Designing a minibinder against an archaeal DUF4258 protein

The surface this binder covered, on a DUF4258 domain-containing protein from Archaea, was made mostly of strands, with a little helix and several loops. Leucines, valines and aromatic rings gave it a largely hydrophobic character, while the loops contributed an aspartate and a lysine. Nothing here was measured: both the structures and the outcomes are computed predictions.

The target sequence: MKFQIIGTEEKPKGRLYKIDVDSLKLHLLFTHHSLDRISVWGLSIEQVLDALIFPEEVVTGHFNRFIAHKRHDKHVVRAVYEYDIKLPVLITVYYPSADRYFEGGEKYADKILT

The starting minibinder, 73 residues long: DEYRYYTREEYERAYRAGEVKNGRPVNVYIVRFSDGTERVAYSFEEAKRILNEAEARGDDDAYVYIFVYFRAQ

This is the structural model for those sequences.
Amino acid sequence: MKFQIIGTEEKPKGRLYKIDVDSLKLHLLFTHHSLDRISVWGLSIEQVLDALIFPEEVVTGHFNRFIAHKRHDKHVVRAVYEYDIKLPVLITVYYPSADRYFEGGEKYADKILT
Amino acid sequence: DEYRYYTREEYERAYRAGEVKNGRPVNVYIVRFSDGTERVAYSFEEAKRILNEAEARGDDDAYVYIFVYFRAQ
Repeated sequence: MKFQIIGTEEKPKGRLYKIDVDSLKLHLLFTHHSLDRISVWGLSIEQVLDALIFPEEVVTGHFNRFIAHKRHDKHVVRAVYEYDIKLPVLITVYYPSADRYFEGGEKYADKILT
Repeated sequence: DEYRYYTREEYERAYRAGEVKNGRPVNVYIVRFSDGTERVAYSFEEAKRILNEAEARGDDDAYVYIFVYFRAQ
């Protein structure tokens, strides 16, 4: 299943992405911090959106947050997000190697979330 | 072995009561209609069908948002 970015809107907290998924319209907000982290990891916005919209798994994070996981080649996108009422808000992102993630699962997961 | 879906509030309440454990967060797709009511879909295809039905009855302002429920036994 594919998606298209059909619009963006600048908000005080970050950038709102308007997405079309097979004629369904979705909104996701990326905080300024998350946008910076995406750039630092050398990821595209589309890779992170793919993880948020079509995750391979979702797990609970700290506080009231969730983490979407999606493997890309030898790495895993780990997108940490929360809900502002009905709006998913991306807080930060990590891009660990899959070997580190799976080999050191318990230890690595703690480092990623903290 | 039959799974049930819980809102976060429902799951937390059931968990505290010892009625469930090992709940897993999963994406759900909520269709919100123009009259403010909502239906929950468990796939994009189901959400698409619900939205198409709304459009057929004249609700062109219905929309879908992704949310998280808990799936547990």

Each design was made from the running best, initially this starting binder, and compared with it.

The first design combined Y to W at position 29 with F to M at position 67, and the pair was predicted to favor binding. On the binder's second strand, Y29 had made no steady contact, whereas the larger tryptophan reached the target's hydrophobic L26, I53 and F54. On the fourth strand, methionine lay against target Y83, as phenylalanine had. Both substitutions were carried forward.

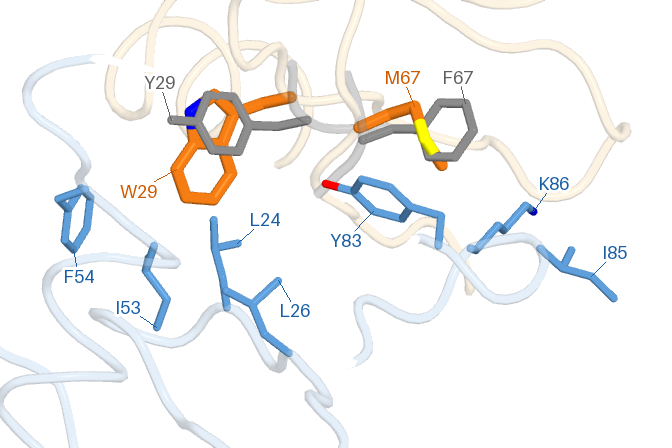
Y to W at position 29 and F to M at position 67 with target L26, I53, F54 and Y83, showing old side chains in gray, new ones in orange and target residues in blue. These views use one predicted model apiece and draw its polar contacts as dashes; the text follows the consensus of the predictions, so the two can differ.

The binder bearing M to F at position 67 was predicted to engage the target less tightly than the running best. This reversal isolated methionine as useful, at least alongside W29. Both side chains touched target Y83, so the contacts did not explain the difference, though a flexible chain may fit there more easily than a ring. M67 stayed.

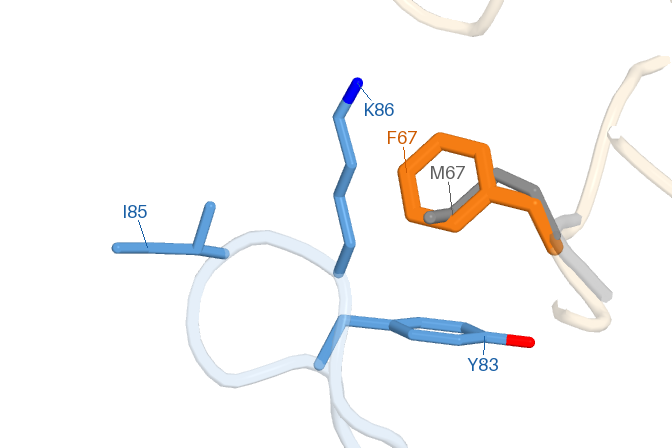
M to F at position 67, with target Y83, I85 and K86.

Relative to the running best, L to Q at position 51 probably bound worse, according to the prediction. In the binder's second helix, glutamine kept leucine's contact with target L24 and added hydrogen bonds to the backbone of target S23 and K25. Binder M67 also gained contact with target K86. The new bonds may not have repaid the cost of taking a polar amide out of water, and leucine was retained.

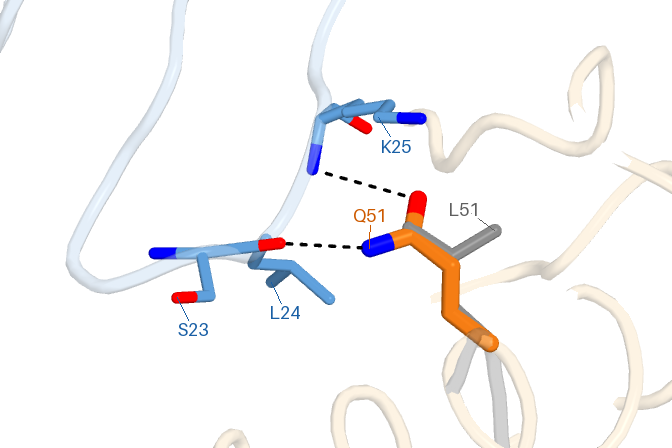
L to Q at position 51, with target S23, L24 and K25 and the old binder laid onto the new pose.

With V to T at position 68, predicted binding improved. This fourth-strand valine had rested against target F66 and Y83. Threonine, nearly the same shape, kept those contacts and hydrogen-bonded to target Y81 and Y83, with a backbone hydrogen bond to Y83 as well. Binder N27 also gained a hydrogen bond to target Y81. A hydroxyl plausibly suited these tyrosines, which offer both rings and polar groups. T68 joined the running best.

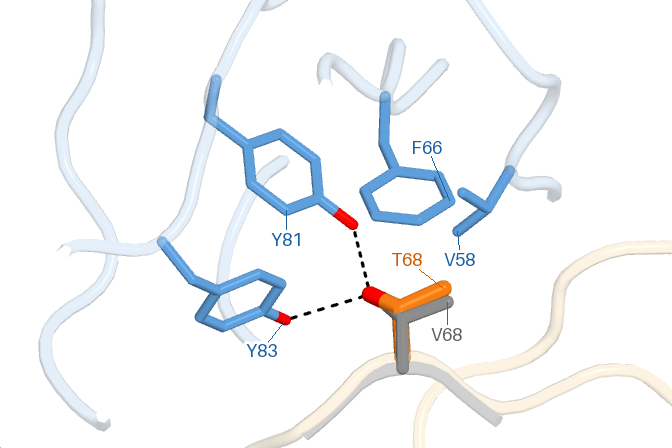
V to T at position 68, with target V58, F66, Y81 and Y83.

Applied to the running best, F to Y at position 44 was computed to be binding-neutral. From the second helix, phenylalanine had touched target M1, V21, D22 and L24. Tyrosine exchanged target M1 for F54, while binder W29 lost its own contact with F54. It looked like an even trade and was not kept.

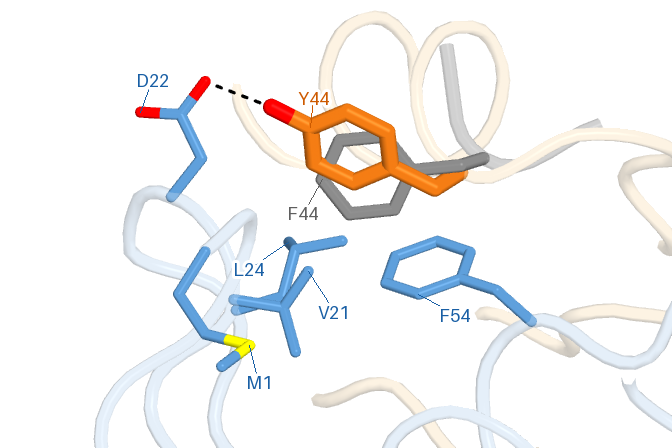
F to Y at position 44, with target M1, V21, D22, L24 and F54.

The binder bearing K to R at position 48 and V to A at position 64 was predicted to engage the target far less tightly than the running best. In the second helix, lysine had formed a salt bridge with target D22, hydrogen-bonded to its backbone and leaned against target L24. Arginine, despite having the same charge, only grazed D22. On the fourth strand, alanine still met target L24, as valine had, but binder W29 lost target F54. Either substitution could have caused the drop, and both were discarded.

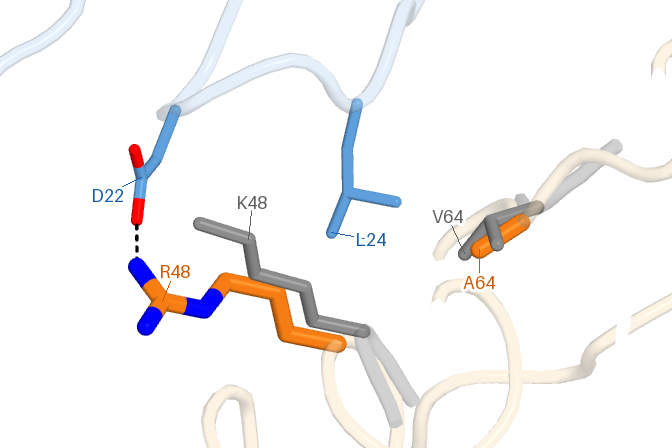
K to R at position 48 and V to A at position 64, with target D22 and L24.

Relative to the running best, N to D at position 22 was expected to bind about the same. Neither side chain in this binder loop made steady contact with the target, so the new charge presumably had little to act on. Asparagine stayed.

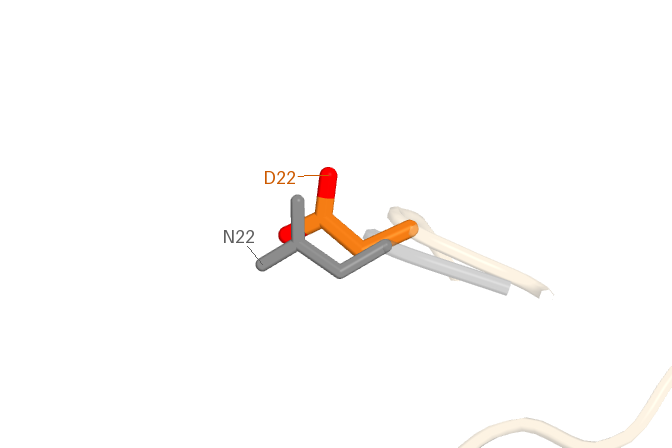
N to D at position 22, with no target residue close enough to draw.

With R to K at position 8 and F to E at position 44, predicted binding was essentially unaffected. In the first helix, arginine's hydrogen bond to the backbone of target F63 gave way to a lysine that bonded to target N64 and touched F66. Glutamate kept only target V21 among phenylalanine's packing partners, and formed a salt bridge with target K2 while sitting near the like-charged D22. Binder W29 again lost target F54. Gains and losses may have cancelled, and neither substitution was kept.

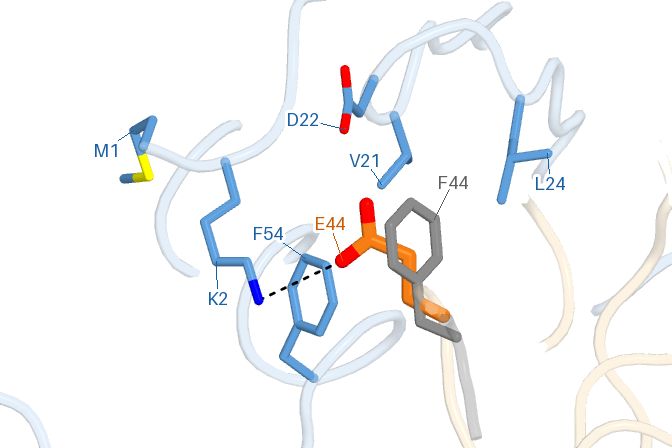
F to E at position 44, with target M1, K2, V21, D22 and L24.

Applied to the running best, R to M at position 8 was neutral for modelled binding. Methionine gave up the hydrogen bond to the backbone of target F63 and settled against target F66, perhaps replacing a polar contact with a nonpolar one of similar worth. R8 remained.

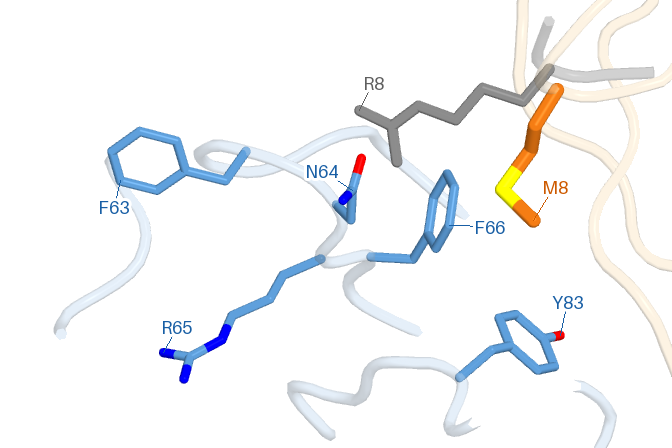
R to M at position 8, with target F63, N64 and F66.

The binder bearing V to Y at position 64 was predicted to hold the target far less tightly than the running best. Valine had touched target L24; tyrosine reached L26 too, and binder M67 gained target K86. Those added contacts did not explain the loss, though the bulky, polar-tipped ring may have fitted poorly in a space suited to valine. V64 stayed.

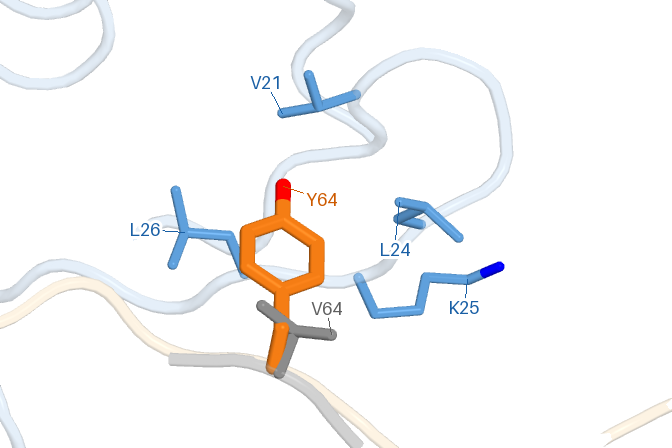
V to Y at position 64, with target V21, L24, K25 and L26.

Relative to the running best, a design with E to Y at position 38 and K to E at position 48 was expected to bind about the same. On the third strand, tyrosine lost glutamate's salt bridge to target K86 and found no steady partner. At position 48, glutamate placed a like charge near target D22, lysine's former partner, but hydrogen-bonded to target S23. Neither substitution was kept, yet their tolerance suggested that these salt bridges were dispensable, and that alanine at position 64 may have mattered in the earlier pair.

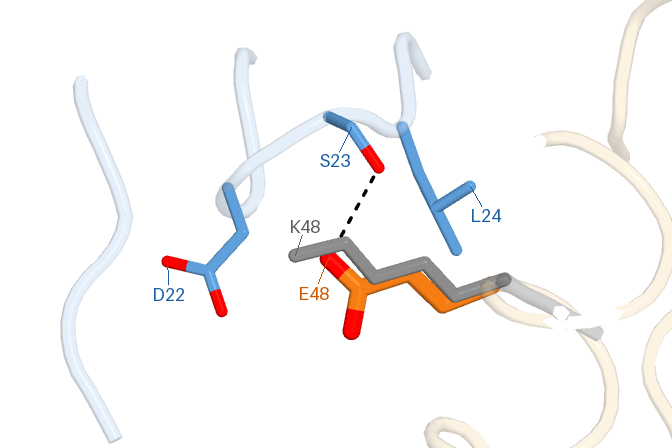
K to E at position 48, with target D22, S23 and L24.

With N to I at position 27, computed binding improved. This second-strand position traded a hydrogen bond to target Y81 for nonpolar contact with target P55, and binder I66 shifted from target I53 to P88. Isoleucine favors strands and may have been a better match for the proline ring. It was carried forward.

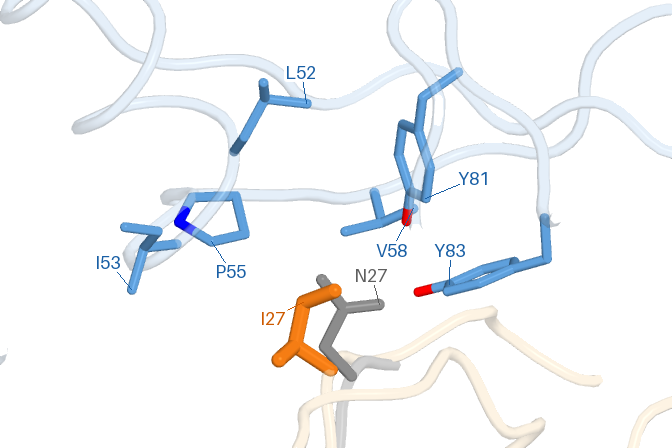
N to I at position 27, with target I53, P55 and Y81.

Applied to the new running best, I to H at position 27 was predicted to disfavor binding. Histidine kept the contact with target P55, touched target I53 and hydrogen-bonded to its backbone. Elsewhere, binder R8 gained a hydrogen bond to the backbone of target F63, while binder W29 lost target L24. With asparagine and histidine both behind isoleucine, the site seemed to prefer a hydrophobic side chain to a hydrogen bond. I27 stayed.

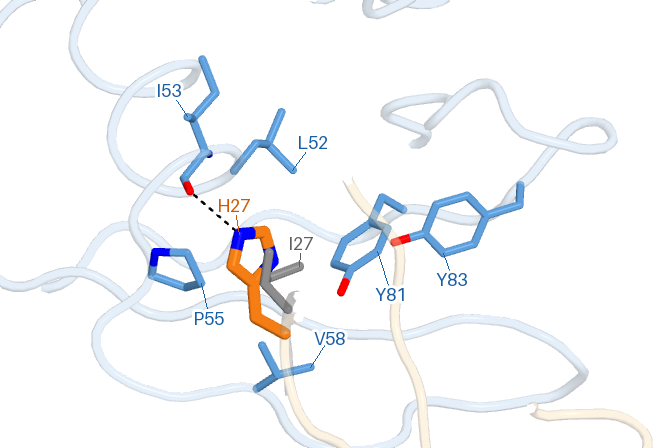
I to H at position 27, with target L52, I53 and P55.

The binder bearing Y to K at position 15 and F to Y at position 33 was modelled as engaging the target about as tightly as the running best. These positions, in the first helix and second strand respectively, had no lasting target contact before or after. Neither substitution was adopted.

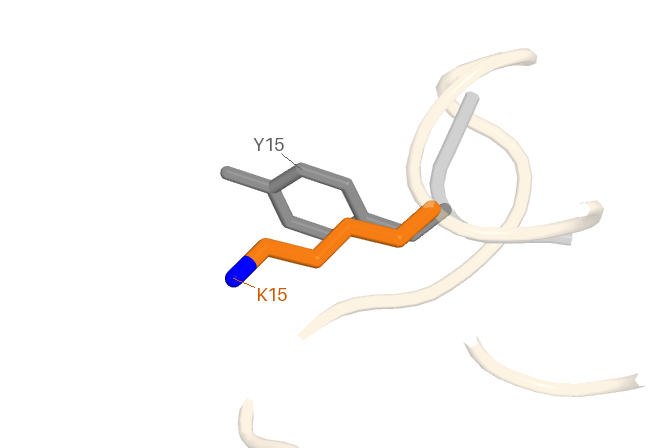
Y to K at position 15, with no target residue near enough to show.

Relative to the running best, E to N at position 2 probably bound the same, going by the prediction. This loop residue near the binder's amino terminus had no steady target partner in either form, and glutamate was retained.

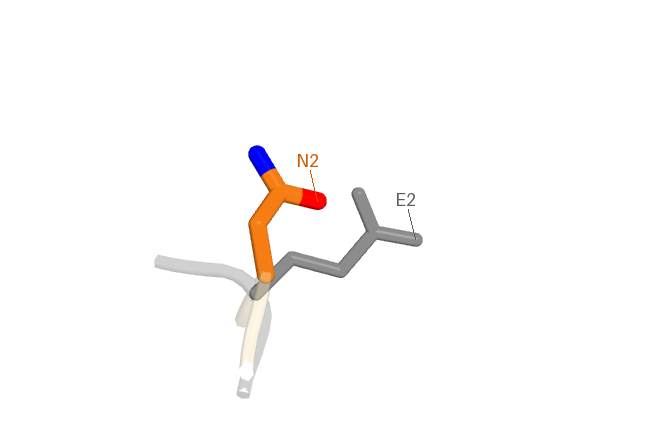
E to N at position 2, with no target residue close enough to appear.

As for E to G at position 38, predicted binding was essentially unaffected. Glycine removed the salt bridge to target K86 and put no contact in its place, a more direct sign that this charge pair contributed little. The running best was unchanged.

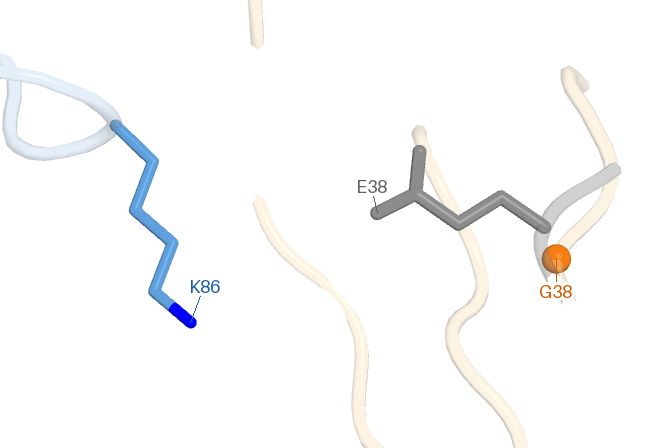
E to G at position 38, with target K86.

The best design overall carried N to I at position 27, Y to W at position 29, F to M at position 67 and V to T at position 68. It was predicted to bind far better than the start, and its interface was modelled with confidence.

Its sequence: DEYRYYTREEYERAYRAGEVKNGRPVIVWIVRFSDGTERVAYSFEEAKRILNEAEARGDDDAYVYIMTYFRAQ

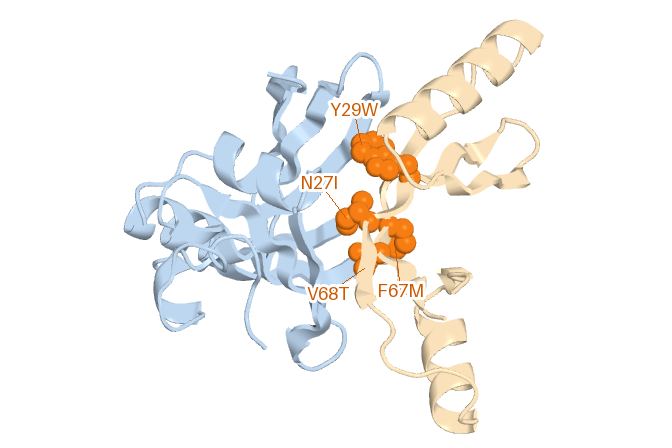
The whole final complex, with the target pale blue, the binder pale orange and the side chains that differ from the start as orange spheres.

The predictions favored a mostly hydrophobic interface carried by the binder's second and fourth strands and second helix. That meant isoleucine at 27 against target P55, methionine at 67 against target Y83, and leucine at 51 and a compact valine at 64 against target L24. Tryptophan at 29 covered target L24, L26, I53 and F54, although its effect was never isolated. The polar group that clearly helped was threonine's hydroxyl at 68, which bonded to target Y81 and Y83 while preserving the packing. Binder P25, Y65, I66 and F70 also lined the interface but were never varied.

Positions 8, 38 and 44 tolerated quite different side chains, and substitutions away from the interface changed little. What the predictions advised against was tyrosine at 64, or alanine there together with arginine at 48, and, less severely, phenylalanine at 67 and the polar side chains tried at 27 and 51, even when they made hydrogen bonds.